Mutating a minibinder against a Nostocales ATP-binding protein

The target is an ATP-binding protein from Nostocales, or possibly one domain of it.

Target sequence: MKIQSLQLKYFKKFRSSTFDFTDSETGLARDIIVLIGMNGAGKTSLLQAIASTLGTATGRLKEPSDLEWAGFNYELLGSNWGRFEPEVNVQVQFSSAELQAVRDFQQKLREMGRDLQPPAEKHIVTLKWRNGRVQADSAAELFQFKGREYAKQLQRAEGFQVFDRVGTILWYTEQRTSTSLTTEDPNRKLEITEDILRDRLSKWRQFHQNELGWYRPSRTP

Starting binder sequence: DEIEELRPPAKHALLILVIDADPDEDEEPIKERAEEVLEPIRKRYGIKGIVFIINLGGDSHHHHH

The two are predicted to dock like this:
Amino acid sequence: MKIQSLQLKYFKKFRSSTFDFTDSETGLARDIIVLIGMNGAGKTSLLQAIASTLGTATGRLKEPSDLEWAGFNYELLGSNWGRFEPEVNVQVQFSSAELQAVRDFQQKLREMGRDLQPPAEKHIVTLKWRNGRVQADSAAELFQFKGREYAKQLQRAEGFQVFDRVGTILWYTEQRTSTSLTTEDPNRKLEITEDILRDRLSKWRQFHQNELGWYRPSRTP
Amino acid sequence: DEIEELRPPAKHALLILVIDADPDEDEEPIKERAEEVLEPIRKRYGIKGIVFIINLGGDSHHHHH
Repeated sequence: MKIQSLQLKYFKKFRSSTFDFTDSETGLARDIIVLIGMNGAGKTSLLQAIASTLGTATGRLKEPSDLEWAGFNYELLGSNWGRFEPEVNVQVQFSSAELQAVRDFQQKLREMGRDLQPPAEKHIVTLKWRNGRVQADSAAELFQFKGREYAKQLQRAEGFQVFDRVGTILWYTEQRTSTSLTTEDPNRKLEITEDILRDRLSKWRQFHQNELGWYRPSRTP
Repeated sequence: DEIEELRPPAKHALLILVIDADPDEDEEPIKERAEEVLEPIRKRYGIKGIVFIINLGGDSHHHHH
């Protein structure tokens, strides 16, 4: 699952901006994106827009306002522009293998008695965040984003290999991290920065989920 | 024990790297910094894509009126 483009309207500092993540020669979405800029240039805003939109589509979030990210204030997203709600478009590219995985997972879940509507099987889907909701042109297109949800339900019967077929978004910040922060040593008690938590959550989420690795505040009061 | 060994390659992975940079910095040194961070990730996941830089600079807005 790759991002082809991101369009932001009335989203924090962005009145109307389009970001193209495709290779101009091949037309294919990039595998590796490096966001650079000054602190406060909008790097976090792009990540927030991607995470809240994709998180909703994949079922990680019920709606974009459920994003529990430090510094994300849903009520203030459009405030610089006299708007309550931002508008976000995310164009997502699916490989044939990812589309096949969703089909295969749904078939197995139907054999287990689930009543599932078929996916659209589109290679490119546009997600639209409007009025606090994330939609596509059809409900069938949204079911293409449920691969990780289906894999979770099949994990007991099929094993962890089901997650090898699911799309994943990884993000990292440039940071200095000791190797002790990447271990599960129960006797280590270290101060954990937001960036370190995202790296650890991203590794865990990559294995089990197709979302950006967000820190859940279960470890903070 | 950690979560089960991460399976290489994540054929469908998108990787986003965020780097703080001054607007006057040359992109070549930043690209080298990015590749240093990416090296272990490439080996672990088998990700072979070319680094694509999106520079937000100090200007956080592209306005089209």

All structures and effects on binding described here are computed predictions, not measurements.

1. L6K puts a lysine in the binder's first helix, where L6 has no lasting contact with the target. Given this mutation, the mutant is expected to fall short of the starting design in binding. K6 finds no partner either, and the binder shifts; the contacts do not explain the loss. The starting sequence remains the working design.

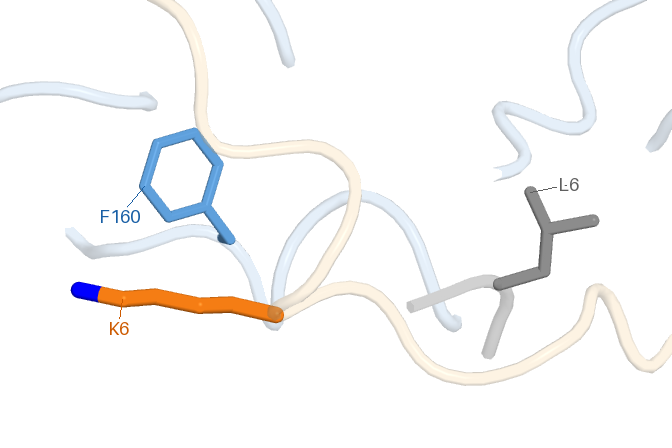
L6K near target F160, with the old binder laid onto the new pose, the old side chain gray, the new one orange and target residues blue. Each close-up shows one of several predicted models, with close polar atoms joined by dashes; a bond that most other predictions lack is treated as absent in the text.

2. A13S adds a hydroxyl to the loop before the binder's first strand, where the backbone of A13 hydrogen-bonds to target K2. My read is a large predicted gain in affinity. S13 bonds to the backbone of target T168, and binder L14 gains contact with target K2 and F21. The small polar side chain likely anchors the start of the strand. A13S enters the working design.

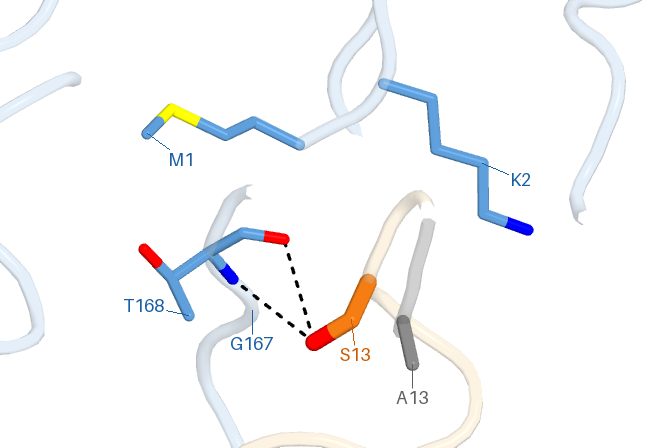
A13S with target M1, K2, G167 and T168.

3. P9V, L14T and G49S alter the first helix, first strand and second strand, respectively. P9 has no steady partner, L14 lies against target K2, I3, F21, D31 and I169, and G49 grazes target D31 and I32. Relative to the working design, the modelled interaction is much weaker. V9 meets target D164 and W204, and S49 bonds to the backbone of target D31 and I32. T14 trades several packing contacts for hydrogen bonds to the backbone of target M1 and I3. Lost hydrophobic packing may be responsible, but this mutant cannot separate the mutations.

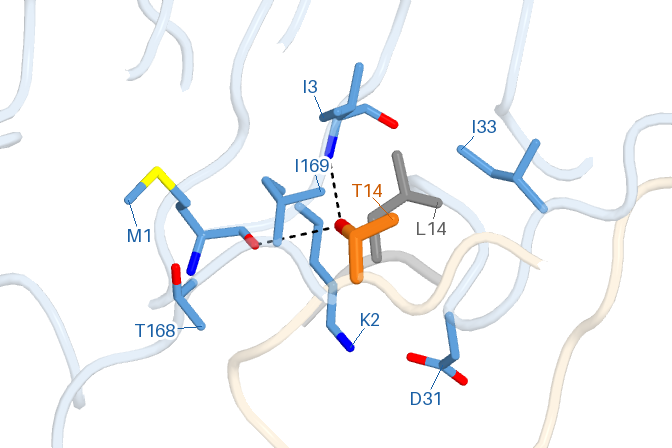
L14T with target M1, I3, I33 and I169.

4. L17I and D22L change the first strand and the following loop. L17 touches target V34 and Y172 and pairs its backbone with target I33 and L35, while D22 has no regular contact. The mutant is predicted to bind about as well as the working design. It adopts a different pose, with I17 against target Y172 but without that pairing, and L22 skimming target P186 and N187. The rearrangement makes either mutation hard to judge, and neither is kept.

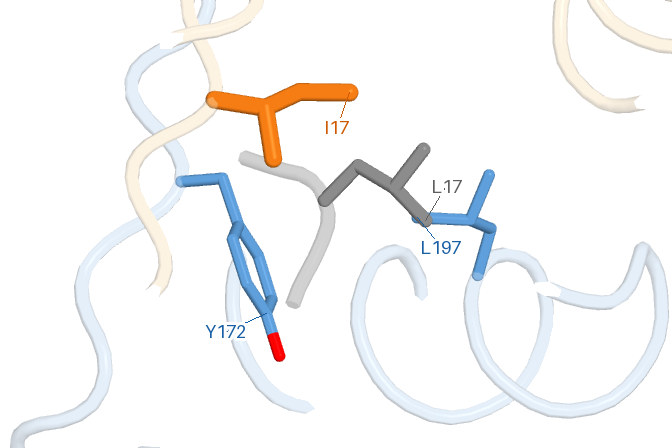
L17I with target Y172 and L197, the old binder laid onto the new pose.

5. L14T and G49S now accompany S60I in the binder's tail. L14 nestles against target I3 and I169, G49 lightly touches target D31 and I32, and S60 contacts target K13. The mutant is expected to fall far short of the working design in binding. T14 keeps its backbone bonds to target T168 and L170 but loses its packing, S49 makes only glancing contacts, and I60 holds none. Backbone pairing alone seems insufficient at position 14.

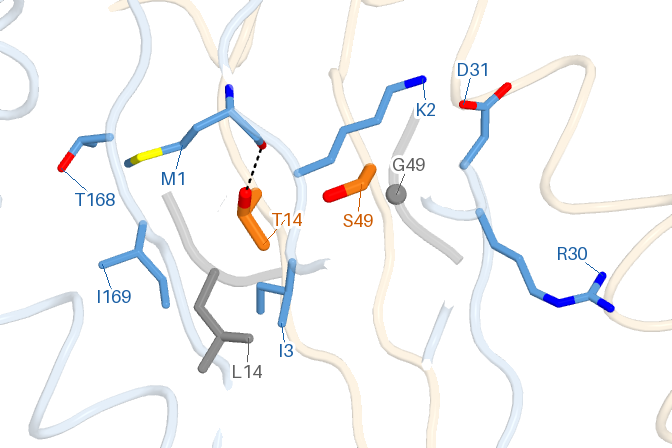
L14T and G49S with target I3, R30, D31 and I169, the old binder laid onto the new pose.

6. R7W, E36Y and F52Q span both helices and the second strand. R7 forms a salt bridge with target D164, E36 has no stable partner, and F52 rests on target R30 and I33. I read the prediction as a loss in affinity. W7 meets target F163, Y36 grazes target E194, and Q52 keeps the old contacts while adding hydrogen bonds to target D20 and R30. Losing the salt bridge or the ring at position 52 could matter, but neither is isolated.

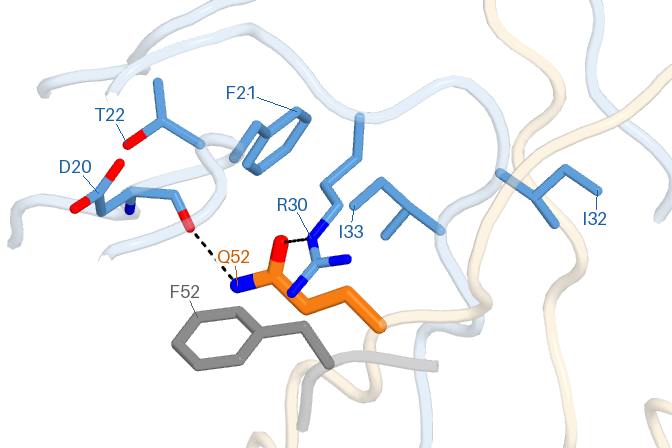
F52Q with target D20, R30 and I33.

7. P8K, in the first helix, comes with L17I. P8 touches target L170, and L17 touches target V34 and Y172. Relative to the working design, the pair makes the computed interaction stronger. K8 has no steady contact, while I17 keeps its backbone pairing and meets target L197. The binder shifts, losing the bridge from its R7 to target D164, but its E5 now bridges to target R205 and its P9 reaches target W204. Engaging this target helix plausibly explains the gain. Both mutations are carried forward.

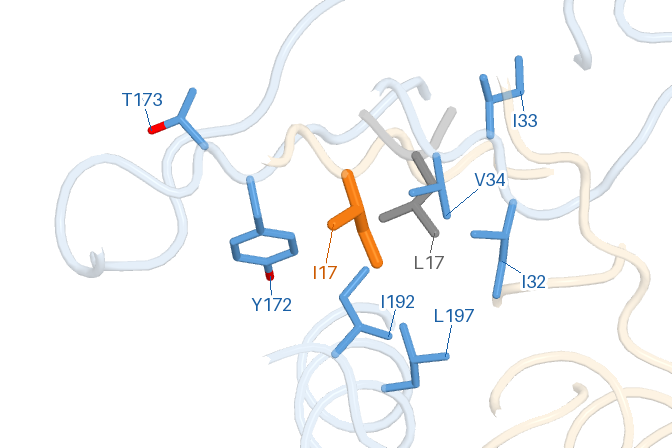
L17I with target V34, Y172 and L197.

8. I19H changes the first strand and H62N the tail. I19 sits against target V34 and pairs with the backbone of target L35 and G37; H62 has no fixed partner. The mutant is predicted to bind far worse than the working design. H19 retains the pairing but contacts target I36, and N62 just brushes target S16. Binder E5 and P9 lose target R205 and W204. A polar ring probably fits this hydrophobic strand position poorly, though the tail mutation may contribute.

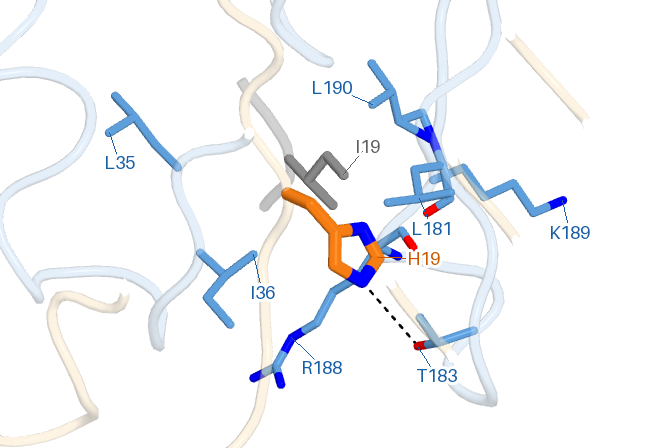
I19H with target L35, I36 and L181.

9. H12N and L14V shorten side chains where the first helix gives way to the strand. H12 bonds to target M1 and S95 and touches target E98 and R165; L14 contacts target K2, I3, D31, I33 and I169. Given both mutations, binding is expected to fall well short of the working design's. N12 loses target R165 and V14 loses target D31. The binder also shifts, breaking the salt bridge from its D22 to target K189. The local losses are modest, so the longer side chains may help seat the whole binder.

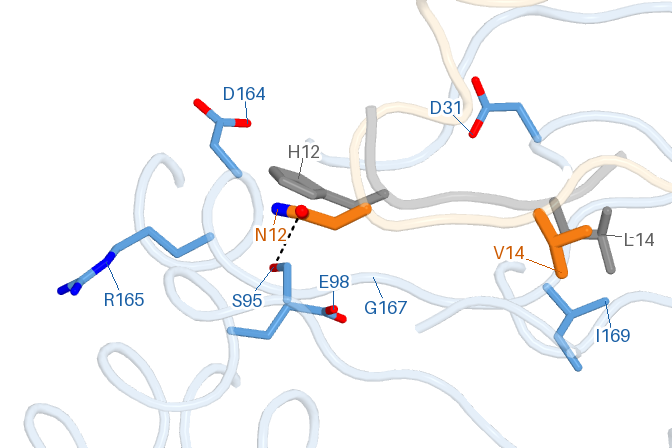
L14V and H12N with target D31, S95, E98, R165 and I169.

10. P9V, D22L and G49S come together. P9 touches target W204 and H208, D22 bridges to target K189, and the backbone of G49 bonds to target R30. My read is a predicted gain in affinity. V9 adds target R205, L22 exchanges the salt bridge for packing against target L181, and S49 adds target I32. Binder L6 also reaches target W204. Broader nonpolar contact may be the reason. Each mutation has appeared in a discarded mutant, so context seems to matter. All three join the working design.

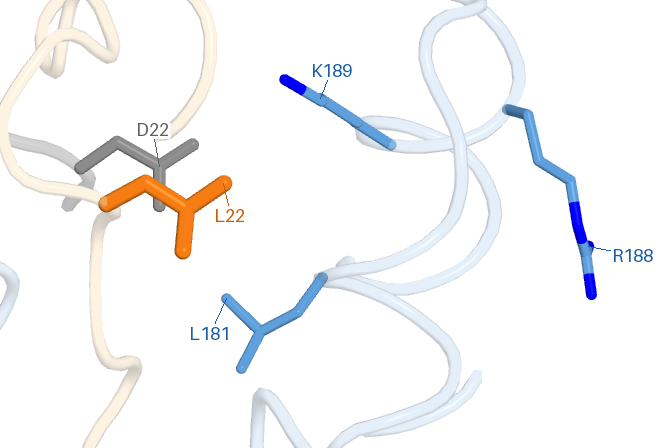
D22L with target L181, R188 and K189.

11. L6I and L14T replace two leucines with beta-branched residues. L6 leans on target W204, and L14 on the patch around target I3, I33 and I169. Relative to the working design, the modelled interaction is weaker. I6 contacts target S202 instead, while T14 bonds to the backbone of target I3 but loses target K2, D31 and I169. Either loss of packing could account for this.

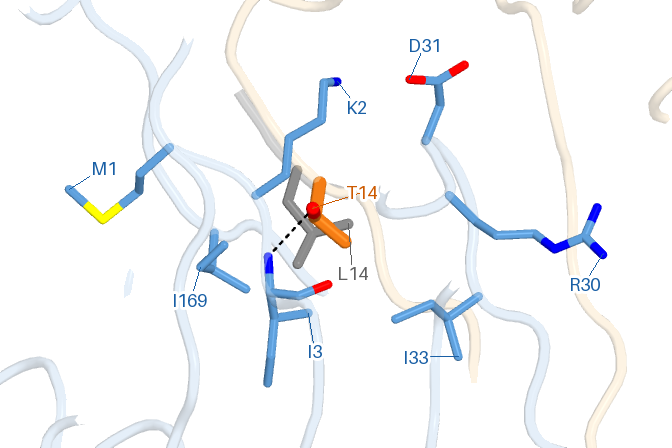
L14T with target K2, I3, D31, I33 and I169.

12. L14T is combined with I53V in the second strand and G58L in the tail. L14 occupies its patch by target I3 and I169, I53 skims target I36, and G58 has no lasting contact. The mutant is predicted to bind much worse than the working design. T14 loses its packing, V53 meets target L35, K43 and L47 as the binder shifts, and L58 grazes target N39. The added contacts apparently cannot make up for those lost.

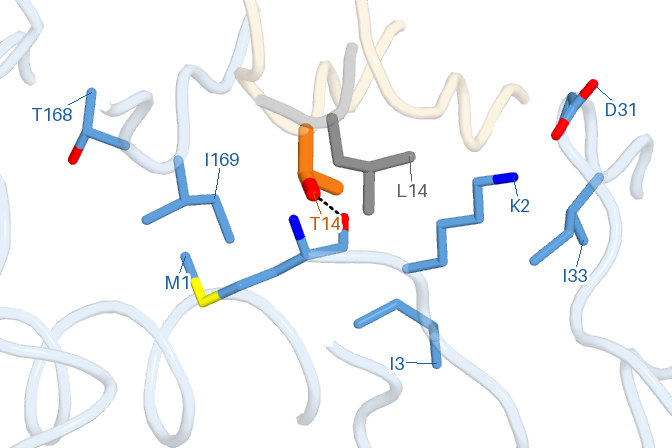
L14T with target M1, I3, I33 and T168.

13. A10V, I16M and A34S alter the first helix, first strand and second helix. A10 contacts target K2 and W204, I16 sits among target L35, L47, I169 and W171, and A34 brushes target L197. The mutant is expected to trail the working design in binding. V10 meets target L201, M16 exchanges target L35 for I33 and I50, and S34 grazes target I192. Binder positions 6, 9, 10 and 13 all lose target W204, which may outweigh methionine's extra reach.

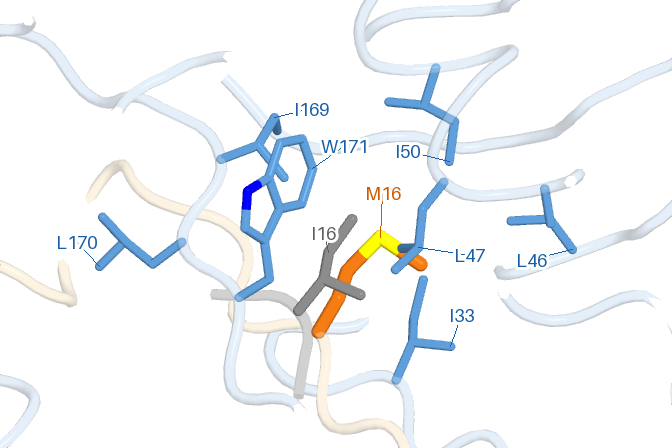
I16M with target I33, L47, I50, I169 and W171.

14. L14T is paired with S60I. L14 touches the patch around target I3, I33 and I169, while S60 now has no regular partner. I read the prediction as a large loss in affinity. T14 bonds to the backbone of target M1 but loses its packing, and binder L6 slips off target W204. Since I60 makes no steady contact either, suspicion falls on position 14.

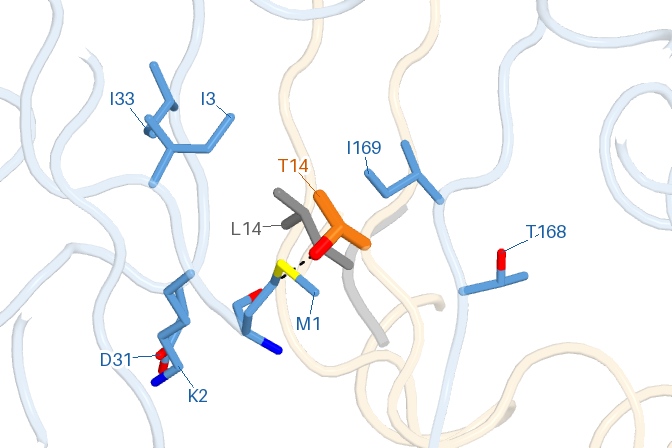
L14T with target M1, K2, I3 and I169.

15. L14T stands alone, replacing the leucine that contacts target K2, I3, D31, I33 and I169. Relative to the working design, it makes the computed interaction much weaker. T14 keeps the strand pairing and bonds to the backbone of target I3, but packs only against target I33. Binder A10 and S13 lose target W204. This mutation is thus sufficient for a large predicted loss, probably because short, polar threonine cannot fill leucine's hydrophobic space.

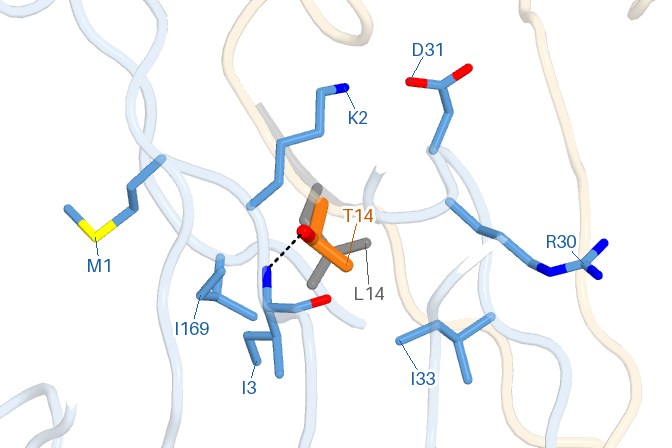
L14T with target I3, D31, I33 and I169.

16. E25D shortens an acidic side chain in the loop before the second helix, where E25 touches target K189. The mutant is predicted to bind about the same as the working design. D25 keeps that contact and forms a salt bridge with the lysine. Such a bridge may add little in a loop where water competes for both charges. The mutation is not kept.

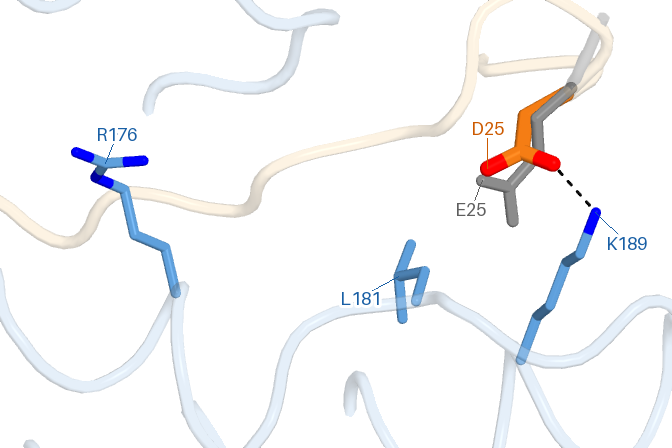
E25D with target R176, L181 and K189.

17. L14T and S60I are joined by I47L, just before the second strand. L14 lies against target I3, I33 and I169 among others, I47 touches target D31 and I32, and S60 has no stable contact. The mutant is expected to fall far short of the working design in binding. T14 packs only against target I169, and neither L47 nor I60 holds a partner. L14T could explain the loss by itself, so the effect of I47L is uncertain.

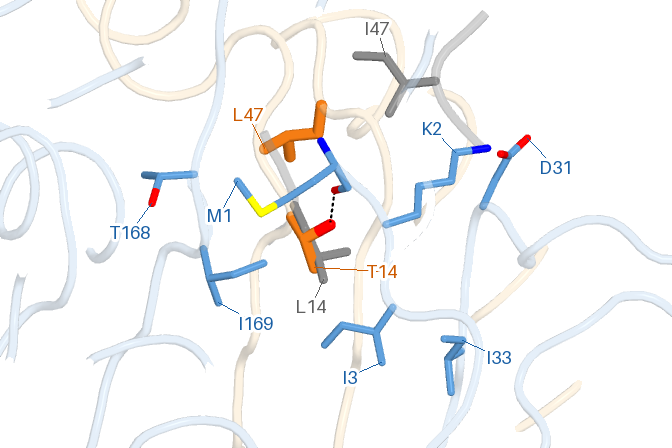
L14T and I47L with target I3, D31, I33 and I169.

The best design overall is mutant 10, carrying P8K, P9V, A13S, L17I, D22L and G49S. It is predicted to bind far better than the starting design, and its interface is modelled with confidence.

Final binder sequence: DEIEELRKVAKHSLLIIVIDALPDEDEEPIKERAEEVLEPIRKRYGIKSIVFIINLGGDSHHHHH

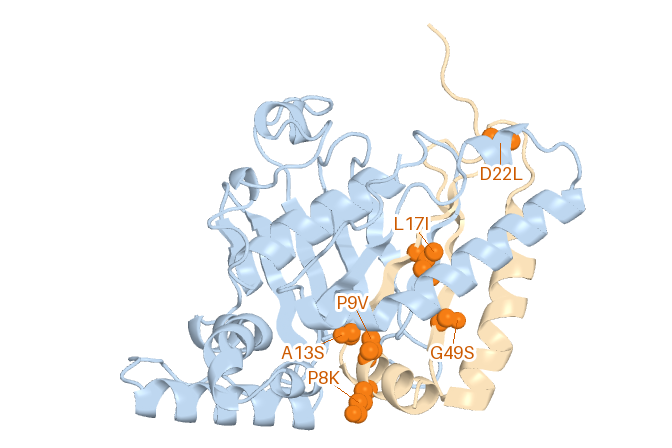
The final complex, with the target pale blue, the binder pale orange and side chains that differ from the start as orange spheres.

The predictions favor a binder whose strands pair with the target's own. Binder residues 14 to 21 bond along target D31 to G37 and T168 to L170, while binder residues 48 to 54 bond along target D31 to I36. The first strand is best kept hydrophobic, with leucine at 14 the clearest preference and isoleucines at 16, 17 and 19 supported only by combined mutations. Serine at 13, bonding to the backbone of target T168, gives the only predicted gain traced to a single mutation.

Around this core, the favored design places binder L6, V9 and A10 against target W204, binder H12 against target E98 and R165, and binder L22 against target L181. The predictions argue against threonine at 14 and, less certainly, valine there, histidine at 19, or changes that pull the first helix off target W204. An added hydrogen bond or salt bridge does not by itself promise better predicted binding, especially when it costs hydrophobic packing.